# Refining a minibinder against a HigB family toxin

The target is a type II toxin-antitoxin system HigB family toxin from an Acidobacteriota bacterium.

Target sequence: MYTISRRKLREFWEKKENTGSTAVLDAWYKAMDGGEWRNISDLRETFPHADLVGRCTVFNVGGNKFRIIAYINFRTQRCYILHVLTHKENDREAWKKDCGC

Starting binder sequence: DEKEEVFRILRGMERELGEIEAELRELKRRGNRRAGRLERAIRRTERLIERVKKKIREGDLDDRIYFQAARLDNRVDSILETLEEIERELER

Predicted starting complex, target first:
């Protein structure tokens, strides 16, 4: 699925406090960019913890250490990375406004 | 180049909207009122796409551009769903 953009992940893992995230976020990106899925149930065969929240799909990466908030269009096979968060940043739930919640 | 990738996506949306609009012109000519309303939603969406393209040209490739592109992608999906609903109604 065309995944936009790896730059957003790189900016996150290049922060000193987030350097432990590089391998797991890059692996997520490669799996997401390289695959094709028809719907959320199909996606969950590859990403079992992917959850729908409003218009967004939420991924837990690195054993719940990191969260990716994305908009996925299954018709066009596009994935827009909206937020990359630590678990603590996700608890504020400010990102839900971008998902129609 | 990331800017060119986003432009390519936006132009793809414009092409899809153009195809839908062409189909709606025939339905509107035959008096379908939902087709007229959907055509106005398409024109609004095309204006929004142009605003995002302008922001990218002015050097604004930030997090807001991706949110705006994602929202436009969702609007195009909603427009297509509405076209499909109109087509199903005409089968009755």
């Amino acid at each position: 699925m065309y995944t936009i953009s790896r730059r957003k992940l790189r900016e996150f893992w290049e922060k000193k406090e987030n350097t432990g995230s590089t391998a797991v976020l890059d692996a997520w990106y490669k799996a997401m960019d390289g695959g094709e899925w028809r719907n959320i149930s199909d996606l969950r065969e590859t990403f079992p913890h992917a959850d729908l929240v409003g218009r967004c799909t939420v991924f837990n990466v690195g054993g719940n250490k990191f969260r990716i908030i994305a908009y996925i269009n299954f018709r066009t096979q596009r994935c827009y990375i909206l937020h990359v968060l630590t678990h603590k940043e996700n608890d504020r739930e400010a990102w839900k406004k971008d998902c129609g919640c | 180049d990331e800017k060119e990738e986003v432009f390519r996506i936006l132009r793809g949306m414009e092409r899809e909207l153009g195809e839908i609009e062409a189909e709606l012109r025939e339905l509107k000519r035959r008096g379908n009122r939902r087709a007229g309303r959907l055509e106005r939603a398409i024109r609004r969406t095309e204006r929004l796409i142009e605003r995002v393209k302008k922001k990218i040209r002015e050097g604004d490739l930030d997090d807001r551009i991706y949110f705006q592109a994602a929202r436009l992608d969702n609007r195009v999906d909603s427009i297509l769903e509405t076209l499909e609903e109109i087509e199903r109604e005409l089968e009755r």

All structures and outcomes described here are predictions, and none has been checked at the bench.

1. According to the prediction, E2P, A70V, D73E and L80E together make the binder far worse at holding the target. In the starting design, Glu2 forms a salt bridge with target Arg7, while Asp73 pairs with target Arg78 and hydrogen-bonds to target Asn73 and Tyr80. Binder Ala70 rests on target Tyr71 and Tyr80, and Leu80 on target Arg75. The variant cannot be placed reliably, so its contacts offer no explanation. The starting design remains the parent, the best design so far and the basis for the next variant.

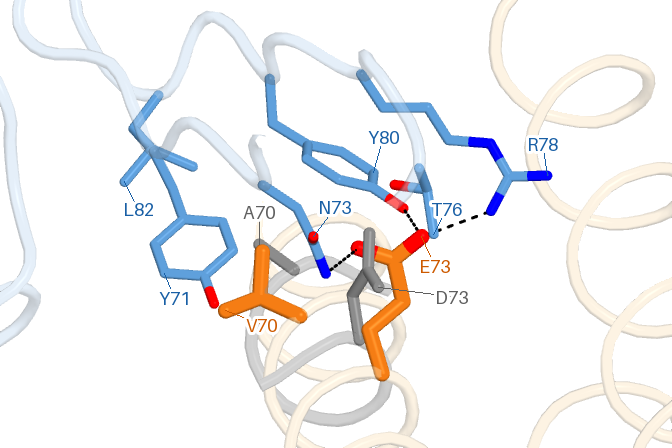
D73E and A70V near target Tyr71, Asn73, Arg78 and Tyr80, with old side chains gray, new ones orange and target residues blue. In every panel, a dashed line is a polar contact in that particular model; some don't hold up in repeat predictions, and the text doesn't count them.

2. Carrying A70M and V76I, the binder is predicted to interact more weakly than the parent. Met70 keeps both target tyrosines and reaches target Leu82, while Ile76, like the valine before it, only grazes target Arg75. However, binder Asp73 loses its hold on target Asn73, and Tyr66 its hydrogen bond to target Arg7. The added bulk may shift this helix, the binder's third.

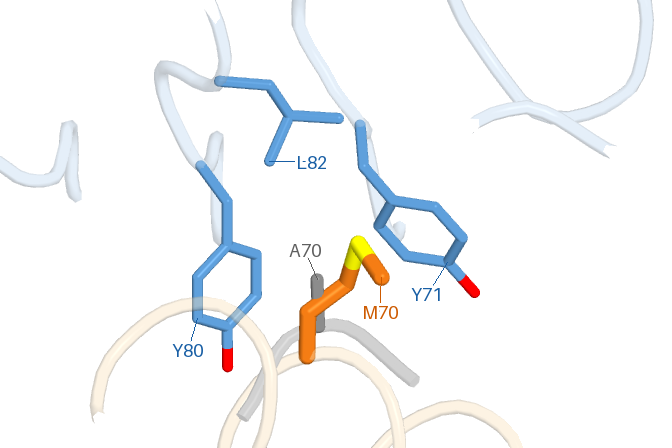
A70M beside target Tyr71, Tyr80 and Leu82.

3. The E16D, F67E, A69T and N74K form of the binder is expected to grip the target less tightly. The shorter Asp16 loses a salt bridge to target Arg75. Glu67 puts a negative charge by target Asp98, where phenylalanine packed, and Lys74 puts a positive one by target Arg55. Thr69 keeps the contact with target Tyr80. A lost ion pair and repulsion between like charges plausibly explain the decline.

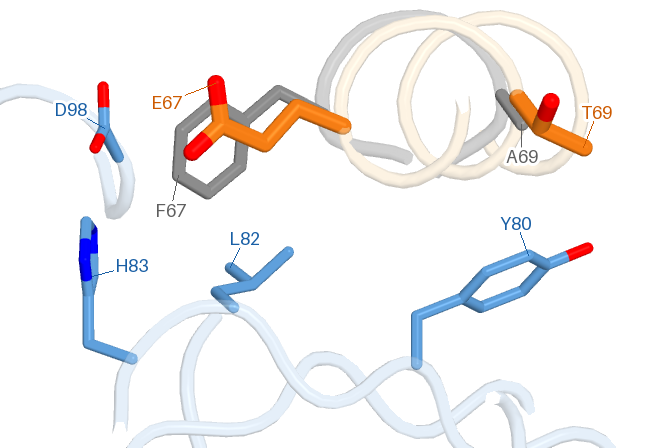
F67E and A69T with target Tyr80, Leu82, His83 and Asp98.

4. In the model, Q68R and A70V make the binder far better at holding the target. Val70 keeps alanine's contacts with target Tyr71 and Tyr80 and adds target Leu82, as suits a compact hydrophobic group on a nonpolar patch. Binder Ile9 also gains target Tyr80, and Asp63 a salt bridge to target Arg7. Position 68 has no lasting contact before or after, so valine is the likelier cause, though it is not tested alone. Both mutations enter the parent.

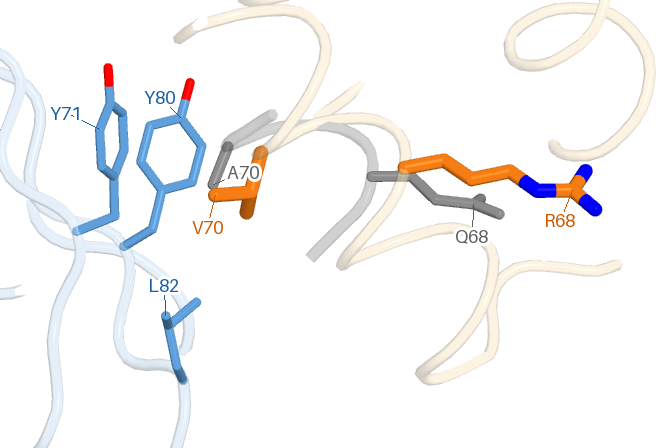
A70V and Q68R, shown with target Tyr71, Tyr80 and Leu82.

5. With I9V, Y66R, V70I and N74I, the computed interaction is much weaker than the parent's. Binder Tyr66 hydrogen-bonds to the target backbone at Ile4, Ser5 and Ile81. Arginine gives up those bonds and brings a positive charge close to target Lys8. Meanwhile, Val9 loses target Tyr80, Ile70 loses target Leu82, and Ile74 loses target Arg55, so several changes may share the blame.

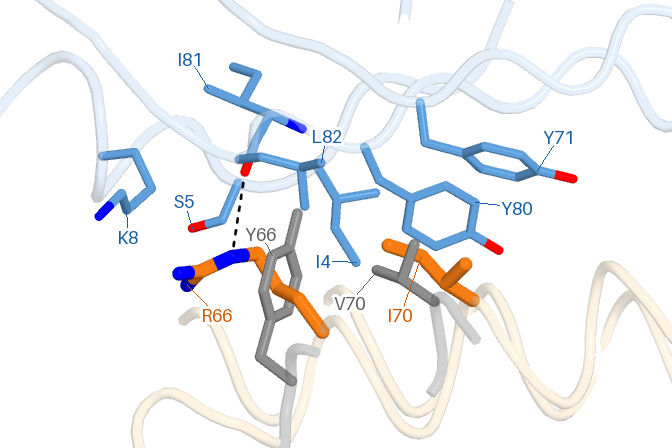
Y66R and V70I among target Ile4, Ser5, Lys8, Tyr80 and Leu82.

6. The N74A form of the binder is predicted to grip about as tightly as the parent. Alanine still touches target Tyr71 but no longer reaches target Arg55. Elsewhere, binder Glu16 gains a salt bridge to target Arg78, and Asp77 loses a hydrogen bond to target Asn73. The asparagine appears dispensable, but the mutation is not kept.

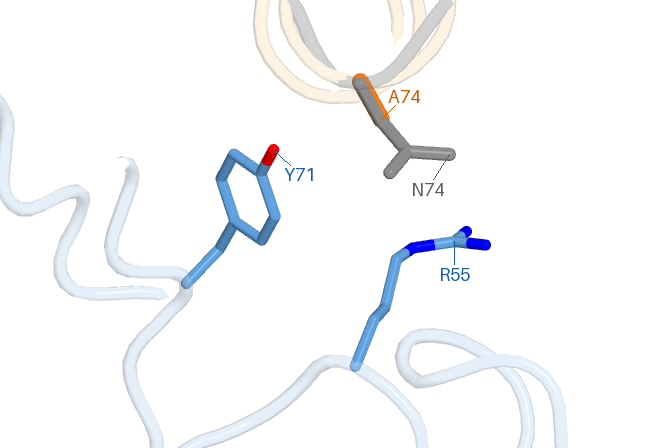
N74A next to target Arg55 and Tyr71.

7. By the prediction, M13F and Y66P leave the binder worse at holding the target. Phe13 packs against target Arg78, which methionine only brushed, but Pro66 loses the tyrosine's hydrogen bonds to the target backbone and makes little contact. Proline also lacks the amide hydrogen that a helix relies on, so it may disturb the binder's own shape.

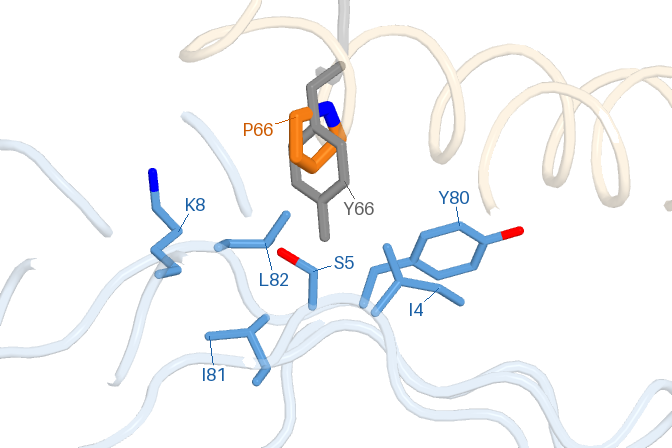
Y66P with target Ile4, Ser5, Lys8, Tyr80 and Ile81.

8. Carrying E2I, G12D, D63S and F67R, the binder forms a far weaker modelled interaction than the parent. Ile2 gives up a hydrogen bond to target Ser5 and a salt bridge to target Arg7, and Ser63 loses the bridges to target Arg7 and Lys8. Arg67 sheds phenylalanine's packing against target Leu82, His83 and Asp98, while position 12 stays marginal. Removing both acids from a basic patch probably contributes.

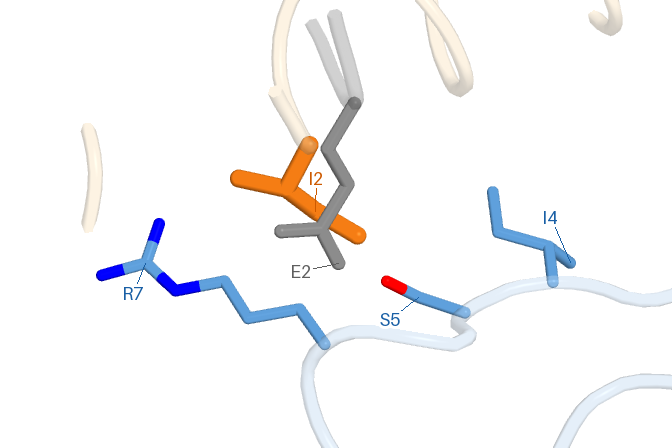
E2I beside target Ile4, Ser5 and Arg7.

9. The E5F form of the binder has a looser predicted grip. Glu5 hydrogen-bonds to target Tyr2 and lies against both it and target Ile4, whereas phenylalanine keeps only the packing with Tyr2. Binder Ile9, one helical turn away, loses both of those target residues too. The rigid ring seems to cost its neighbor more than it adds itself.

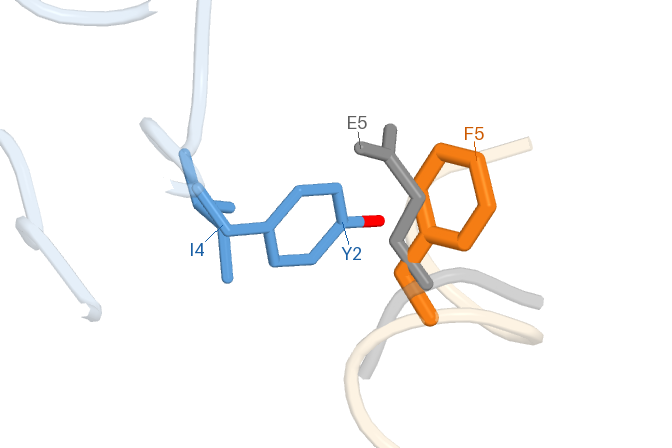
E5F near target Tyr2 and Ile4.

10. According to the prediction, E5Q makes the binder better at holding the target. Glutamine loses the hydrogen bond to target Tyr2 but still packs against it and target Ile4. Binder Arg8 now leans on that tyrosine, and Glu16 gains a salt bridge to target Arg78. This spot may prefer glutamate's shape without its charge, and the hydrogen bond looks unnecessary. The variant becomes the parent.

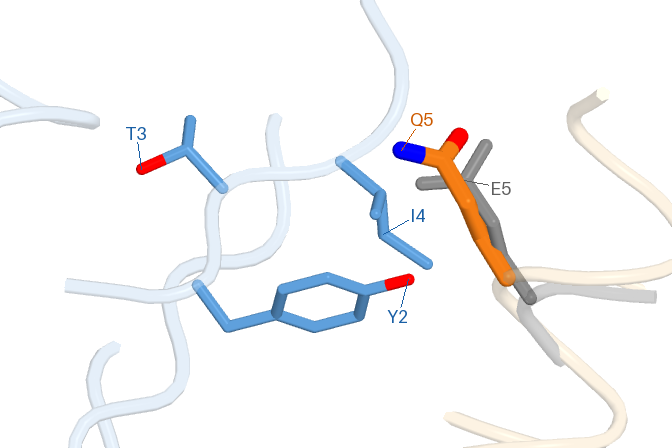
E5Q near target Tyr2, Thr3 and Ile4.

11. With V76I alone, the interaction is computed to be far weaker than the parent's. Val76 has no stable target contact, and isoleucine merely skims target Arg75. Some contacts appear nearby, but farther along the helix Asp63 loses its bridge to target Arg7, and Tyr66 its bonds to the backbone of target Ile4 and Ser5. The extra carbon may change how the helix sits, which could also have hurt variant 2.

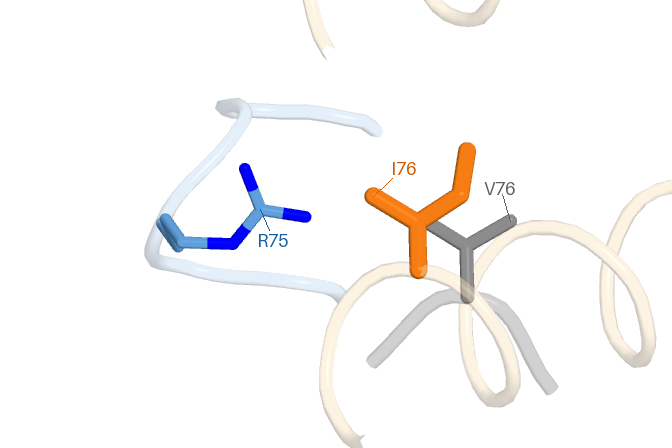
V76I and target Arg75.

12. The A69V, N74I, D77N and E81D form of the binder is expected to grip more tightly. Asn77 trades a salt bridge with target Arg75 for hydrogen bonds, including one involving backbone, and Asp81 makes a bridge to that arginine that Glu81 did not. Ile74 packs against target Arg55 as well as Tyr71, while position 69 still scarcely meets target Tyr80. Fuller engagement of the two arginines may explain the gain, and all four mutations carry forward.

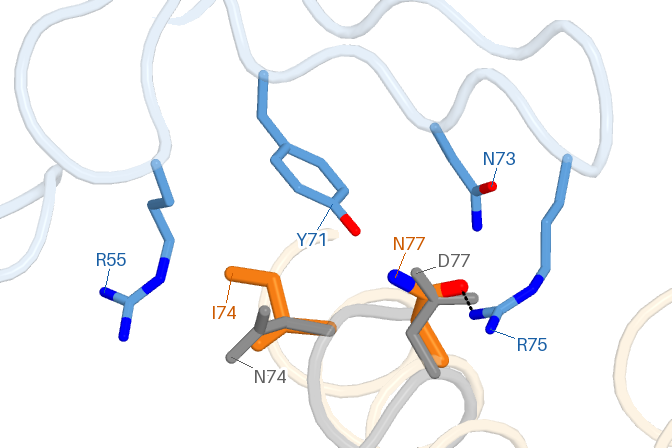
D77N and N74I with target Arg55, Tyr71, Asn73 and Arg75.

13. In the model, E2I, E16K, F67G and V69T make the binder much worse at holding the target. Ile2 finds target Ile4 but forfeits the polar links to target Ser5 and Arg7. Lys16 cannot replace glutamate's bridge to target Arg78, and Gly67 has no side chain to lay against target Leu82 and Asp98. Thr69 remains peripheral, so the other three are the likelier causes.

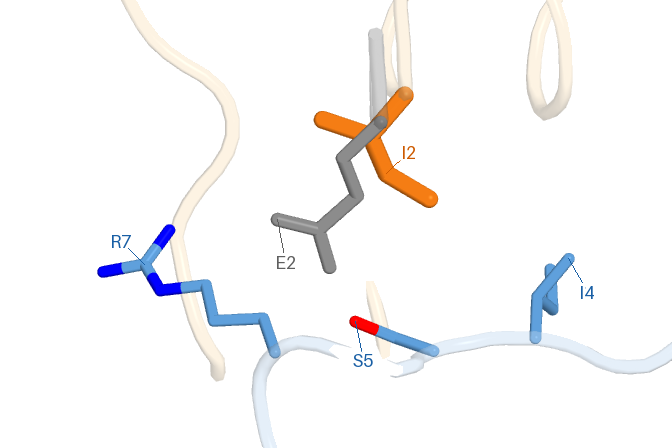
E2I, shown with target Ile4, Ser5 and Arg7.

14. Carrying E2V, E16D, D73V and D81E, the binder has a far weaker predicted interaction than the parent. All four original residues form salt bridges, with target Arg7, Arg78 or Arg75. No dependable arrangement of the complex emerges, so the new contacts are unknown. Valine, though, can supply neither the charge nor the side-chain hydrogen bonds of binder Glu2 and Asp73.

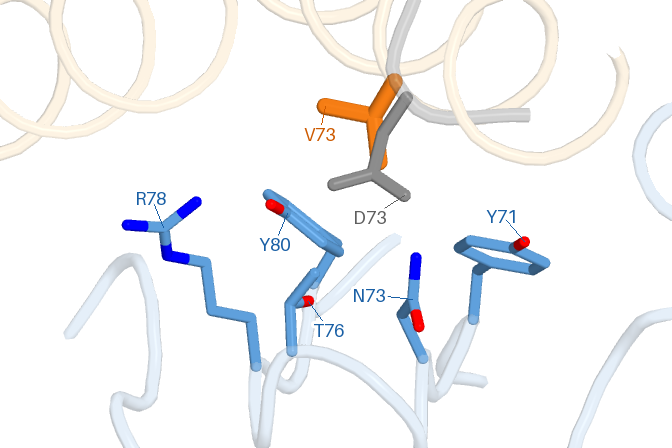
D73V among target Tyr71, Asn73, Arg78 and Tyr80.

15. The G12A and D63E form of the binder grips about as tightly in the prediction. Ala12, like glycine, hardly reaches target Arg78. Glu63 keeps the salt bridge to target Lys8 and drops the one to target Arg7, which binder Glu2 still engages. Either acid appears workable at position 63, and the parent is unchanged.

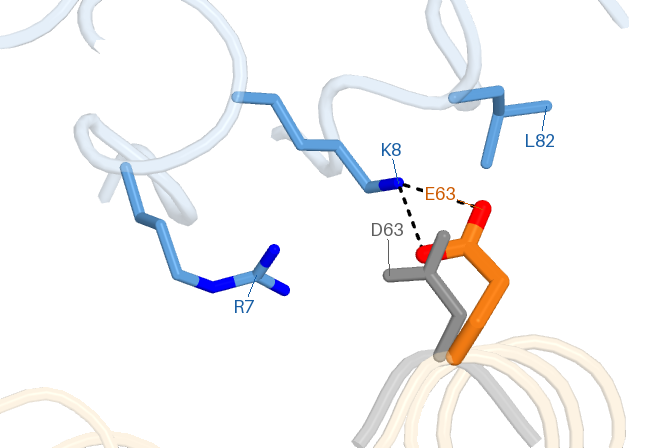
D63E beside target Arg7, Lys8 and Leu82.

16. Q5H and D73K are predicted to make the binder far worse at holding the target. Its placement is too uncertain to show whether His5 keeps glutamine's packing against target Tyr2 and Ile4. Lys73 reverses the charge that paired with target Arg78. All three variants that replace binder Asp73 lack a reliable position on the target, suggesting it is an anchor, although each carries other mutations.

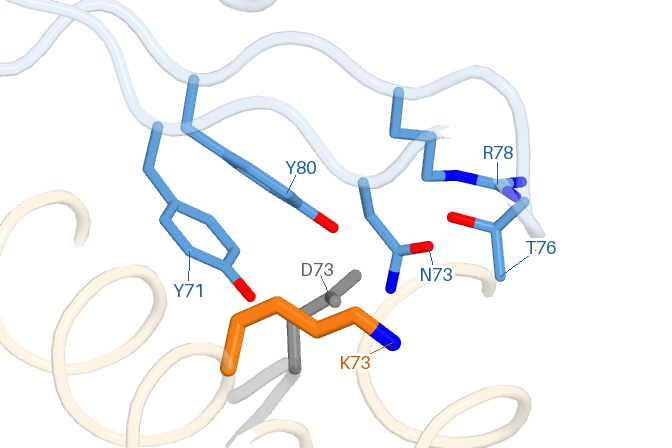
D73K among target Tyr71, Asn73, Arg78 and Tyr80.

17. With Q5L and M13E, the modelled interaction is weaker than the parent's. Glu13 gains a salt bridge to target Arg78, but Leu5 keeps only target Ile4 and lets go of target Tyr2. Binder Arg8 and Ile9 also lose that tyrosine, and Ile9 loses target Ile4. The resemblance to E5F suggests that disturbed packing here outweighs the new ion pair.

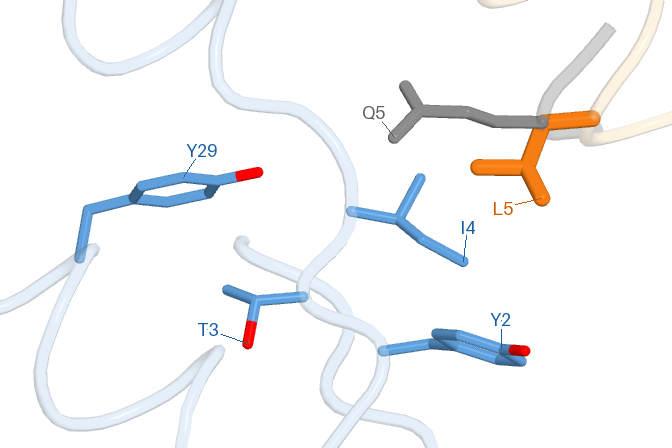
Q5L with target Tyr2, Thr3, Ile4 and Tyr29.

18. The E2Q, R8W, I9H and E84D form of the binder is computed to grip far less tightly. Gln2 hydrogen-bonds to target Ser5 and Arg7 but cannot form a salt bridge. Trp8 only brushes target Tyr2, and His9 loses that ring while gaining a hydrogen bond to target Tyr80. Asp84 preserves the bridge to target Arg75. The likely costs are poorer packing around target Tyr2 and the loss of both acidic partners of target Arg7, since binder Asp63 releases it too.

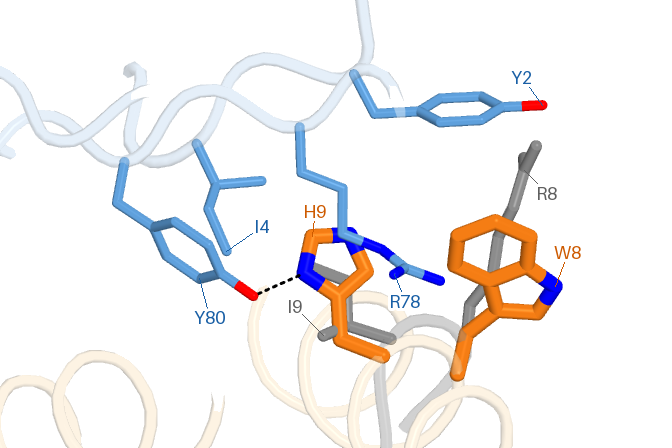
I9H and R8W near target Tyr2, Ile4, Arg78 and Tyr80.

The best design overall is variant 12, which carries E5Q, Q68R, A69V, A70V, N74I, D77N and E81D. It is predicted to bind far better than the start, with a confidently modelled interface.

Final binder sequence: DEKEQVFRILRGMERELGEIEAELRELKRRGNRRAGRLERAIRRTERLIERVKKKIREGDLDDRIYFRVVRLDIRVNSILDTLEEIERELER

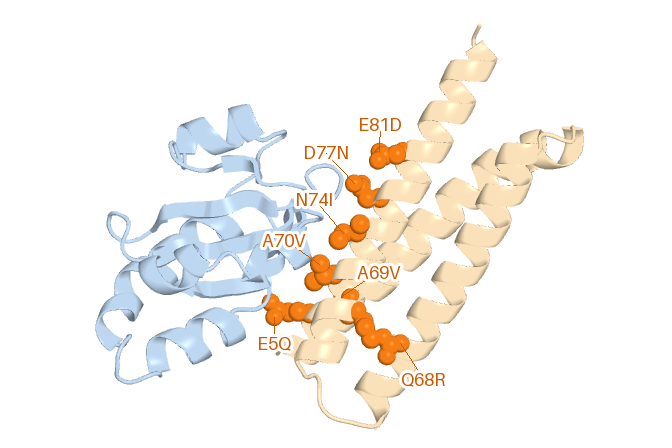
The final complex, with the target pale blue, the binder pale orange and side chains that differ from the start as orange spheres.

The predictions favor a binder whose third helix combines close packing with precise polar contacts. Tyr66 bonds to the target backbone, Phe67 covers target Leu82, and a compact Val70 fits against target Tyr71, Tyr80 and Leu82. Asp73 links target Asn73, Arg78 and Tyr80, while position 74 is more tolerant. On the first helix, a neutral Gln5, Arg8 and a hydrophobic Ile9 together cover target Tyr2 and Ile4.

Around this core, the predictions favor acids facing the target's basic residues: binder positions 2 and 63 for Arg7 and Lys8, 16 for Arg78, and 81 and 84 for Arg75, supported by binder Asn77 and Leu80. They disfavor phenylalanine at 5 and isoleucine at 76, each tested alone. Variants with several mutations also argue against replacing Tyr66 or Asp73, removing those acids, or placing like charges beside target Lys8, Arg55 or Asp98.